# An antibody Fv against a Neobacillus carboxymuconolactone decarboxylase family protein

The target was a largely helical Neobacillus protein of the carboxymuconolactone decarboxylase family, or possibly one domain of it. The site covered its N-terminal tail and several helices, combining hydrophobic and charged side chains.

Target sequence: MQQKTTKDWRDTIKEYDPEMDEKLFNYIGHILARESEIPRKYKELLLVATSSAMRNLSSLESHAQGALNHGATKKEIYEAISLASLSAGVPAFIEGLKVLEQLK

Starting design: VH: QVQLVQSGAEVKKPGSSVKVSCRASGGTFNYAGFSWVRQAPGQGLEWMGGIYPFKNTVHYAQKFQGRVTITADASTSTAYMELSSLRSEDTAVYYCARGQDDPYPEYGFYDRNLHYWGQGTLVTVSS VL: AIRMTQSPSSVSASVGDRVTITCRASQSLRKELAWYQQKPGKAPKLLIYSASTLQSGVPSRFSGSGSGTDFTLTISSLQPEDFATYYCQQTYRSVLTFGPGTKVDIK

In silico complex, binder last:
Amino acid sequence: MQQKTTKDWRDTIKEYDPEMDEKLFNYIGHILARESEIPRKYKELLLVATSSAMRNLSSLESHAQGALNHGATKKEIYEAISLASLSAGVPAFIEGLKVLEQLK
Amino acid sequence: QVQLVQSGAEVKKPGSSVKVSCRASGGTFNYAGFSWVRQAPGQGLEWMGGIYPFKNTVHYAQKFQGRVTITADASTSTAYMELSSLRSEDTAVYYCARGQDDPYPEYGFYDRNLHYWGQGTLVTVSS
Amino acid sequence: AIRMTQSPSSVSASVGDRVTITCRASQSLRKELAWYQQKPGKAPKLLIYSASTLQSGVPSRFSGSGSGTDFTLTISSLQPEDFATYYCQQTYRSVLTFGPGTKVDIK
Repeated sequence: MQQKTTKDWRDTIKEYDPEMDEKLFNYIGHILARESEIPRKYKELLLVATSSAMRNLSSLESHAQGALNHGATKKEIYEAISLASLSAGVPAFIEGLKVLEQLK
Repeated sequence: QVQLVQSGAEVKKPGSSVKVSCRASGGTFNYAGFSWVRQAPGQGLEWMGGIYPFKNTVHYAQKFQGRVTITADASTSTAYMELSSLRSEDTAVYYCARGQDDPYPEYGFYDRNLHYWGQGTLVTVSS
Repeated sequence: AIRMTQSPSSVSASVGDRVTITCRASQSLRKELAWYQQKPGKAPKLLIYSASTLQSGVPSRFSGSGSGTDFTLTISSLQPEDFATYYCQQTYRSVLTFGPGTKVDIK
């Protein structure tokens, strides 16, 4: 059985604009990883909430896992998803709960 | 301190398959890229493919596309490489290797440098 | 895939010699190139990454330079423990490629 290799998104950036790859790495690090007033756990939970509101379930899954890796609980992730309903309605909340149910 | 411990040497017949394991300790398993590199007797290093477990992203060298399957099991912190349709030319030492932890695993900027290496697994293919 | 070459394929040298190894890529890597050292029967060891950054614990007699397509590993004063095979590897694309290796032998 042959496994397909998906082209890495960084390879695409490097094909058209290699300087952008370095800039994105530094930009993300500046916002997400640097020492700041909001600890990393809560930055991840905020990104869970915004990803839920945008119906971006792939980003939601990634940031929910990031939150777990930085000490968040599944209950805290549930609450972040629920906040999306206040800005984006109950359907965003319901779709976000599907991701929570599959988190390990 | 990251350590990689590979499964033991194997003797295989042509046409069969081999699956080599690489158990990782230290660091965060899901945050690192894992590579498989082989070396035939008297030959150079040959990258076979790699996996980034957090995103389940897999890449293979074209030479091995279709014969190699690379997987990872986060619950056991173990990476695997399976090579099928073995030939005598596949006789080699197979290494697993790992990068540093990715500081933002959500985006997949995983380290492609091979900072840590397993001890190697000799696979001998003979009739 | 990015093709990598190394020169020389081997070199005989004495303790104290300056040794220079060249690596060339078929396309620009910018600075995303690593160097590895391998002794017989052992796993490779990372020496340098990002073309010129020395890995922790690697002696300062090792240095790397270059960018784009041409890269150099230099051992300023060869020591007995430096007799090994040296490989470059591009880390620029998701499909990685090693160079063919350069063997450094005792004269």

All structures, and all verdicts on whether binding rose, fell or held, came from computation rather than experiment. Each variant was built on the incumbent, the best design up to that point. Binder residues are labelled VH or VL and numbered sequentially along each chain, not by an antibody scheme. Unlabelled residues are the target's.

## CDR-H3 and the light-chain loops

Glutamate in place of VH Tyr107, histidine in place of VH Tyr110 and valine in place of VL Arg30 were together predicted to reduce affinity sharply. The variant could not be placed reliably on the target. In the incumbent, VH Tyr107 lay against Ile28 and His63, a partly hydrophobic setting that probably suited a carboxylate poorly. Valine also could not replace the salt bridge from VL Arg30 to Glu22, while VH Tyr110 had only grazed Arg10.

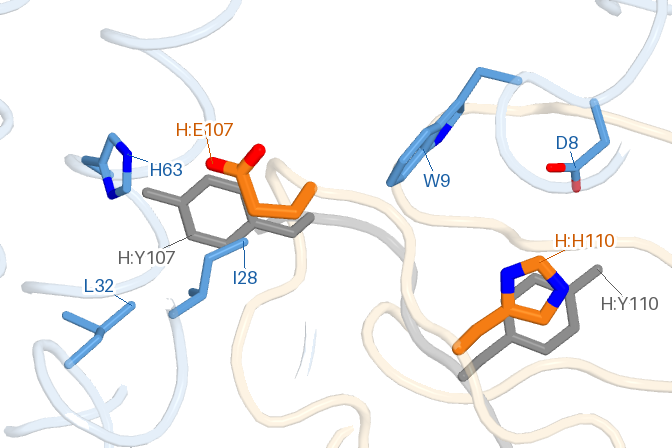
Glutamate at VH 107 and histidine at VH 110 near Trp9, Ile28 and His63, with old side chains gray, new ones orange and target residues blue. In every panel, a dashed line is a polar contact in that particular model; the description keeps to bonds found in a majority of the models.

With tyrosine in place of VH His59 and isoleucine in place of VH Phe109, predicted affinity slipped. The phenylalanine in CDR-H3 had nestled among Trp9, Arg10, Leu24, Phe25 and Ile28. Isoleucine no longer reached Leu24 or Ile28, and VH Pro103 lost Phe25, suggesting an underfilled pocket. The tyrosine in CDR-H2 exchanged a hydrogen bond to the Thr6 backbone for one to Asp8.

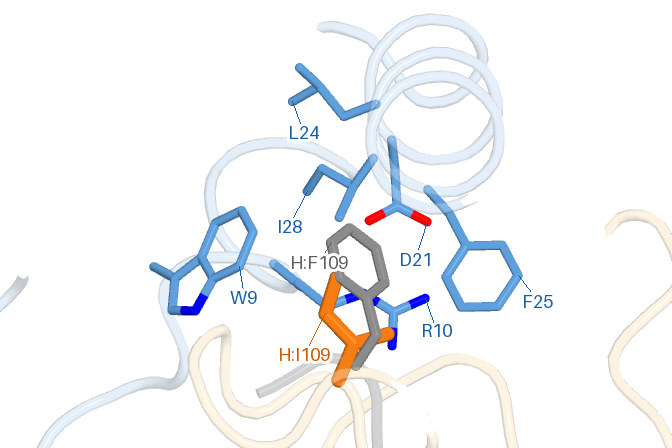
Isoleucine at VH 109 with Trp9, Leu24, Phe25 and Ile28.

After threonine was put in place of VH Phe109, arginine in place of VL Tyr92 and asparagine in place of VL Ser94, modelled binding was far worse than the incumbent's. No dependable complex emerged. Threonine was small and polar for the pocket, arginine put positive charge where tyrosine had touched Lys14, and asparagine may have disturbed the serine's hydrogen bonding to Asp11.

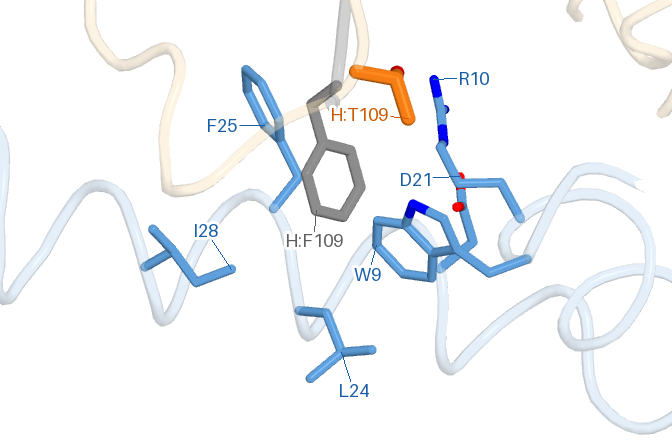
Threonine at VH 109 near Trp9, Leu24 and Phe25, with the variant overlaid on the earlier design's pose.

For tyrosine in place of VH Pro105, isoleucine in place of VH Tyr107 and alanine in place of VL Tyr92, affinity was estimated to be much lower. The binding mode was again uncertain. The variant removed rings that had rested against Ile28, His63 and Lys14. The proline had no stable target contact, but may have helped shape CDR-H3.

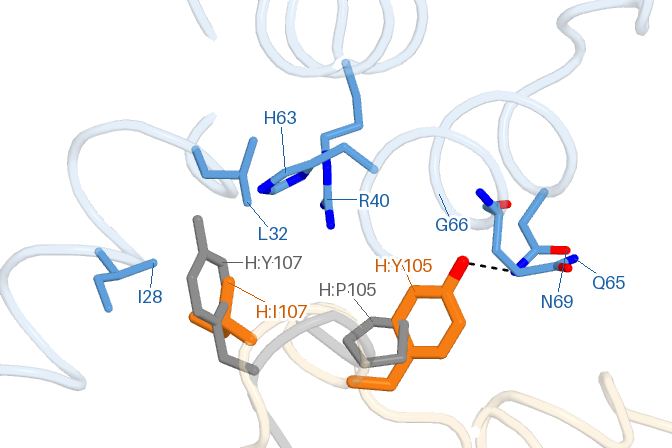
Isoleucine at VH 107 and tyrosine at VH 105 near Ile28, Arg40 and His63.

The variant with valine in place of VH Tyr104 and tryptophan in place of VL Tyr92 was predicted to bind tighter, and it became the incumbent. Valine kept Phe25 and Ile28 and traded Gly29 and Ala33 for Leu32, which VH Tyr107 now also touched. The larger tryptophan ring in CDR-L3 extended to Pro18, and both contacts with Lys14 remained. Better hydrophobic fit at either position could have outweighed the lost hydrogen bond from VH Tyr31 to Asn69.

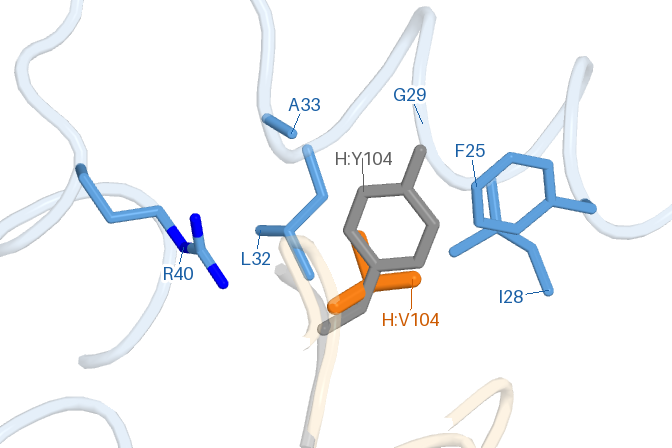
Valine at VH 104 with Phe25, Ile28 and Leu32.

## The charged residues and the N-terminal tail

Against this incumbent, the variant with glutamine in place of VH Glu106, lysine in place of VL Glu32 and lysine in place of VL Arg93 lost heavily on predicted affinity. Both glutamates had been near acidic residues, Glu44 and Asp21 respectively, but had formed salt bridges with Arg40 and Lys14. Those bridges disappeared, and relief from repulsion plus a glutamine hydrogen bond to Glu44 apparently did not compensate. VL Lys93 kept the contact with Asp11.

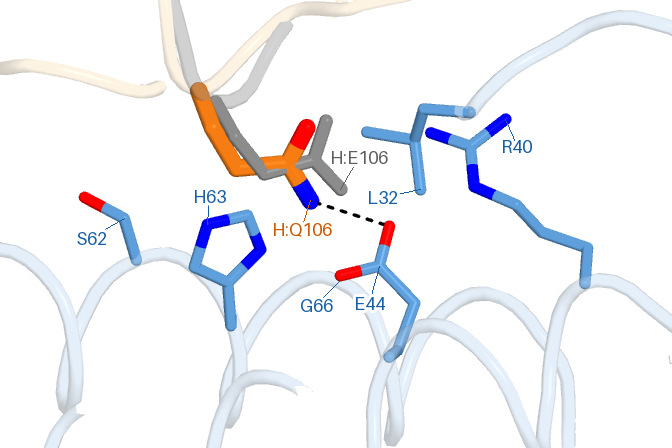
Glutamine at VH 106 with Arg40, Glu44, Ser62 and His63.

Phenylalanine in place of VH Val58, with arginine in place of VH Phe109, was predicted to reduce affinity. The new CDR-H2 residue gained contact with Lys4 and backbone hydrogen bonding to Thr6. Arginine, however, touched only Arg10 and Phe25, and VH Tyr107 lost its backbone hydrogen bond to Trp9. A cation was probably a poor occupant for a hydrophobic pocket edged by Arg10.

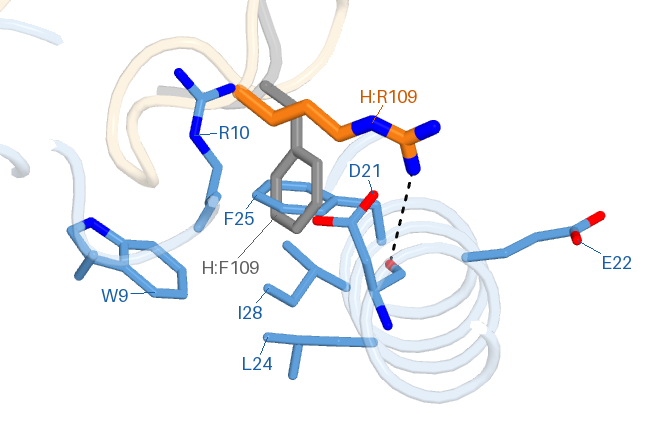
Arginine at VH 109 with Trp9, Arg10, Phe25 and Ile28.

With histidine in place of VH Val58 and glutamate in place of VL Thr91, predicted affinity was preserved, and the incumbent stayed. Histidine gave up packing against Gln3 and Thr5 for backbone hydrogen bonding to Thr6, while its neighbours gained contacts along the tail, perhaps an even exchange. The glutamate only skimmed Lys14, as threonine had, and formed no salt bridge.

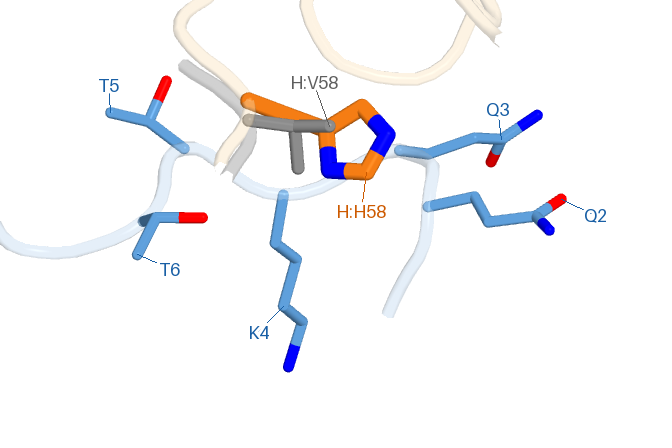
Histidine at VH 58 beside Gln3, Thr5 and Thr6.

Modelled binding was far poorer after valine was put in place of VH Pro103, glycine in place of VH Tyr107 and valine in place of VH Arg112. No trustworthy placement was found. Glycine removed the ring that met Ile28, Leu32 and His63, and valine could not reproduce the arginine's salt bridges to Asp8 and Asp11. Losing the proline beside Phe25 while adding a glycine may also have loosened CDR-H3.

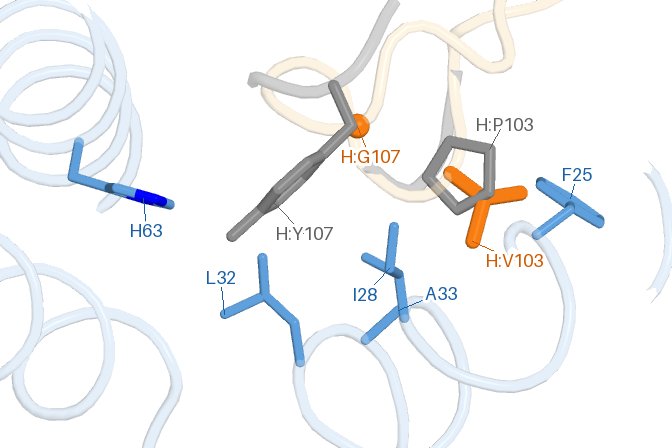
Glycine at VH 107 and valine at VH 103 near Phe25, Ile28 and His63, with the variant overlaid on the earlier design's pose.

## CDR-L3, CDR-L1 and the hydrophobic patch

With tryptophan in place of VH Phe109 and glycine in place of VL Ser94, affinity was estimated to be lower than the incumbent's. Tryptophan retained the pocket contacts except Asp21. Glycine kept the backbone hydrogen bond to Asp11 but lost the side-chain bond and the contact with Asp8. The missing hydroxyl was a plausible cause, though a poorer fit of the larger ring could not be excluded.

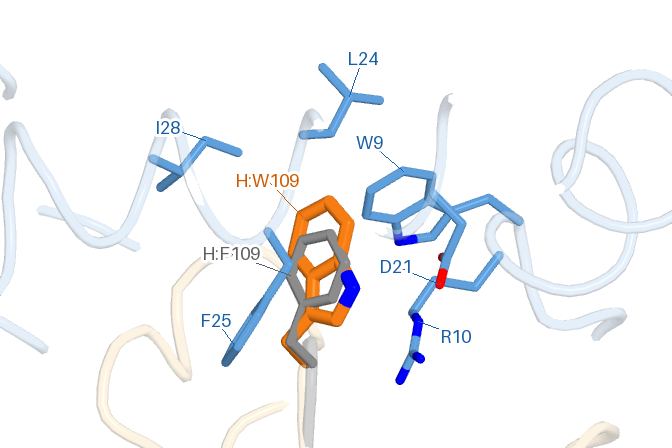
Tryptophan at VH 109 with Trp9, Asp21, Leu24 and Phe25.

The variant with asparagine in place of VH Tyr31, lysine in place of VL Glu32 and tyrosine in place of VL Trp92 was predicted to bind more weakly. Asparagine hydrogen-bonded to Asn69, where the ring had simply rested against it. Charge reversal again removed the Lys14 salt bridge, and the restored VL tyrosine fell short of Pro18. VH Arg112 also lost its bridge to Asp11, so several losses probably added up.

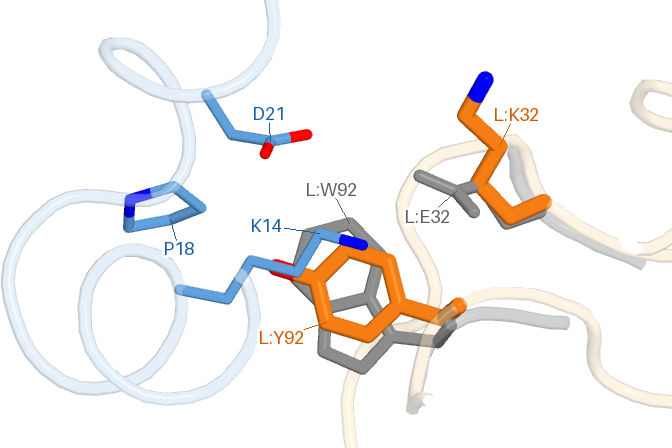
Tyrosine at VL 92 and lysine at VL 32 with Lys14, Pro18 and Asp21.

Against the incumbent, the variant with glutamate in place of VH Val104 and methionine in place of VL Arg30 lost badly on predicted affinity. Its position on the target was unresolved. A carboxylate among Phe25, Ile28 and Leu32 would likely shed water without finding a partner, and methionine could not form the Glu22 salt bridge.

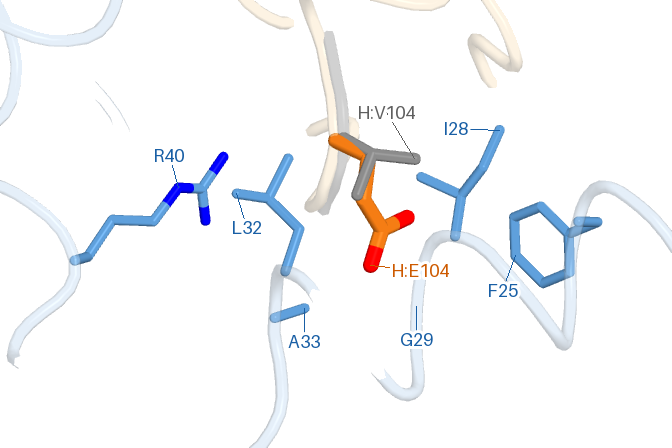
Glutamate at VH 104 with Phe25, Ile28 and Leu32.

Arginine in place of VH Asn30, threonine in place of VH Pro105 and proline in place of VL Ser94 were predicted to reduce affinity greatly. Arginine made firmer contact with Gln65, but proline, lacking both a hydroxyl and a backbone NH, lost all hydrogen bonding to Asp11. Threonine made no lasting contact, and VH Pro103 and VH Val104 lost Phe25 and Leu32 respectively, suggesting that CDR-H3 had shifted.

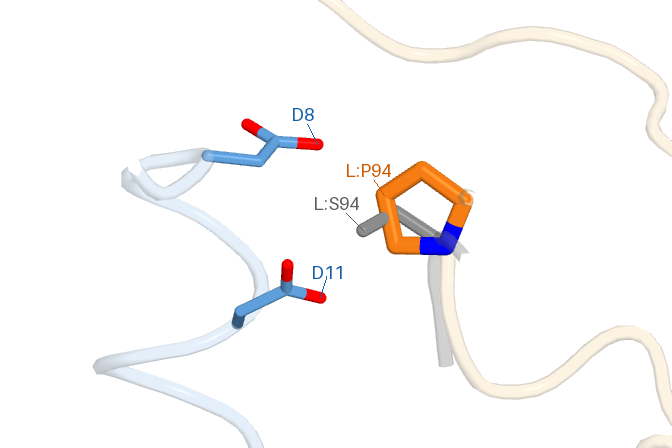
Proline at VL 94 with Asp8 and Asp11.

## CDR-H2 and the flanks of CDR-H3

With arginine in place of VH Phe54 and tyrosine in place of VL Arg30, predicted affinity fell. The phenyl ring had lain across Ser62 and Gln65, which the flexible arginine only brushed, and neighbouring VH Lys55 lost its hydrogen bond to Ser62. Tyrosine touched Glu19 and hydrogen-bonded to Glu22, possibly a weaker substitute for the salt bridge.

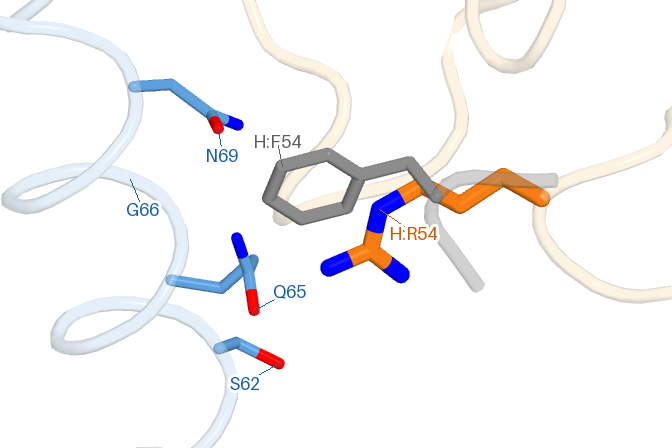
Arginine at VH 54 with Ser62 and Gln65.

After proline was put in place of VH His59 and serine in place of VH Phe109, modelled binding was worse than the incumbent's. Proline lost Asp8, and serine touched only Phe25. The VH Tyr107 backbone bond to Trp9 also went, consistent with a largely emptied pocket supporting the loop less well.

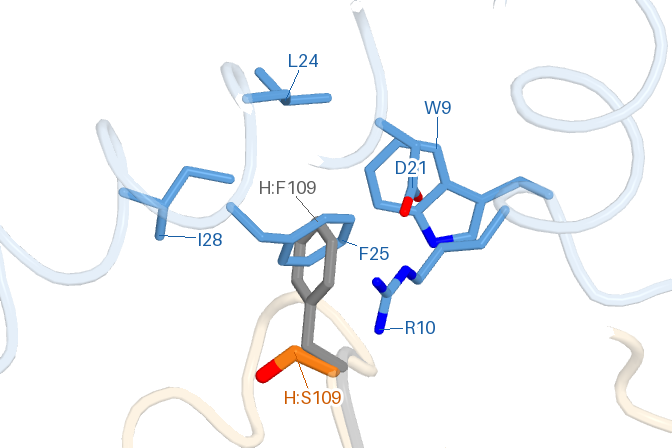
Serine at VH 109 with Trp9, Leu24, Phe25 and Ile28.

For leucine in place of VH Phe109 and phenylalanine in place of VH Tyr110, affinity was estimated to be lower. Like isoleucine, leucine kept Trp9, Arg10 and Phe25 but missed Leu24 and Ile28, and VH Pro103 lost Phe25. VH 110 remained marginal to Arg10, so the smaller side chain in the pocket seemed the likelier cause.

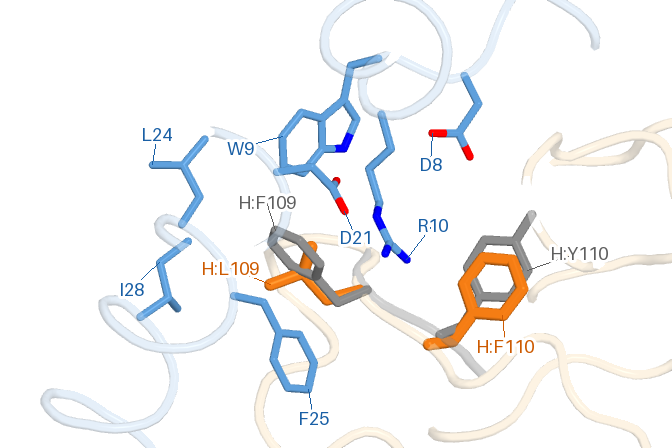
Leucine at VH 109 and phenylalanine at VH 110 with Trp9, Arg10, Leu24 and Phe25.

The variant with phenylalanine in place of both VH Tyr52 and VH Leu114, and lysine in place of VL Arg93, was predicted to bind tighter and became the incumbent. Lysine kept Asp11 and added a salt bridge to Glu15. Neither VH position had stable target contact before or after, so any effect was presumably indirect. Elsewhere, VH Asn30 bonded to Asn69 and VH Glu106 packed more extensively, while VH Tyr107 lost Leu32 and VH Arg112 lost its Asp11 bridge. The lysine could not be credited alone, having formed no such salt bridge in an earlier, much weaker-ranked variant.

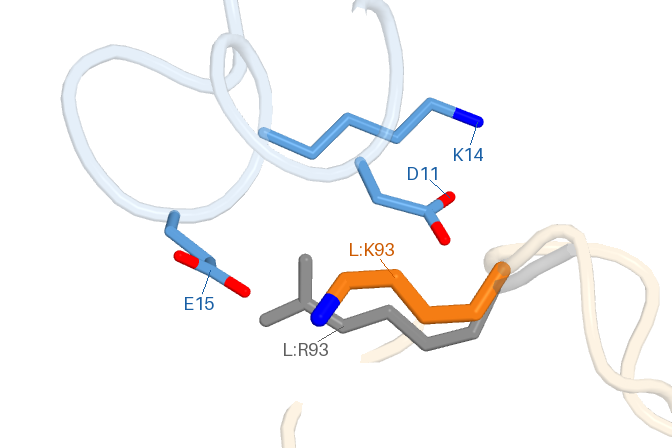
Lysine at VL 93 with Asp11, Lys14 and Glu15.

Against the new incumbent, the variant with asparagine in place of VH Val58 and glutamine in place of VH Pro103 tied on predicted affinity and was not kept. Glutamine preserved the Phe25 contact and the backbone bond to Arg40, and added Ala33. Asparagine lost the valine's hold on Gln3, Lys4 and Thr5. The effects may have cancelled, or both may have been small.

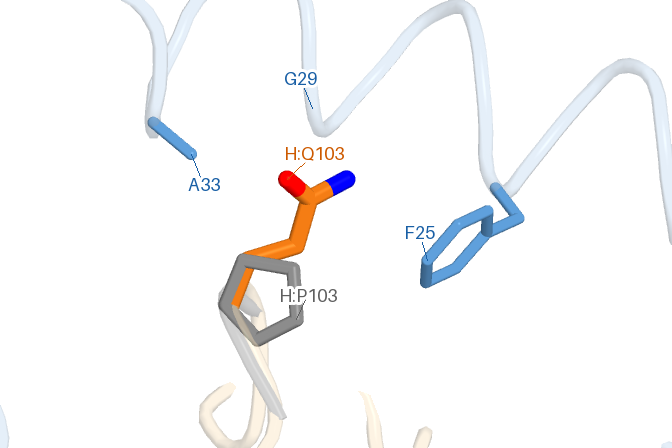
Glutamine at VH 103 with Phe25, Gly29 and Ala33.

## The complete interface

The best design carried VH Phe52, VH Val104, VH Phe114, VL Trp92 and VL Lys93. It was predicted to bind far better than the start, with a confidently modelled interface.

Final design: VH: QVQLVQSGAEVKKPGSSVKVSCRASGGTFNYAGFSWVRQAPGQGLEWMGGIFPFKNTVHYAQKFQGRVTITADASTSTAYMELSSLRSEDTAVYYCARGQDDPVPEYGFYDRNFHYWGQGTLVTVSS VL: AIRMTQSPSSVSASVGDRVTITCRASQSLRKELAWYQQKPGKAPKLLIYSASTLQSGVPSRFSGSGSGTDFTLTISSLQPEDFATYYCQQTWKSVLTFGPGTKVDIK

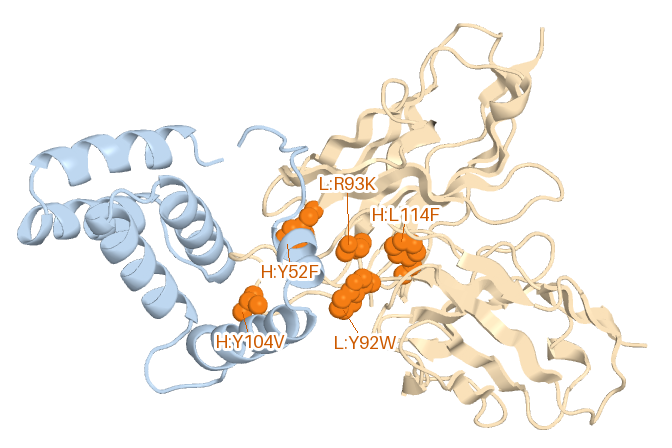
The final complex, with the target pale blue, the binder pale orange and side chains differing from the start as orange spheres.

Because mutations always came in groups, preferences at single positions were inferences. The predictions favored a hydrophobic centre on CDR-H3: phenylalanine at VH 109 against Trp9, Leu24 and Phe25, tyrosine at VH 107 against Ile28 and His63, and compact valine at VH 104 beside Leu32. Further out, they favored aromatic rings at VH 54 over Ser62 and Gln65, and at VL 92, where tryptophan spanned Lys14 and Pro18.

Around that centre they favored matched charges: VH Glu106 for Arg40, VL Glu32 for Lys14, VL Arg30 for Glu22, VH Arg112 for Asp8 and VL Lys93 for Glu15. Serine suited VL 94, hydrogen-bonding to Asp11, while VH 58, VH 103 and VL 91 appeared more tolerant. The predictions disfavored shrinking VH 107 or VH 109, putting charge into the hydrophobic centre, replacing VH Pro105, and giving up a salt bridge to avoid a nearby like charge.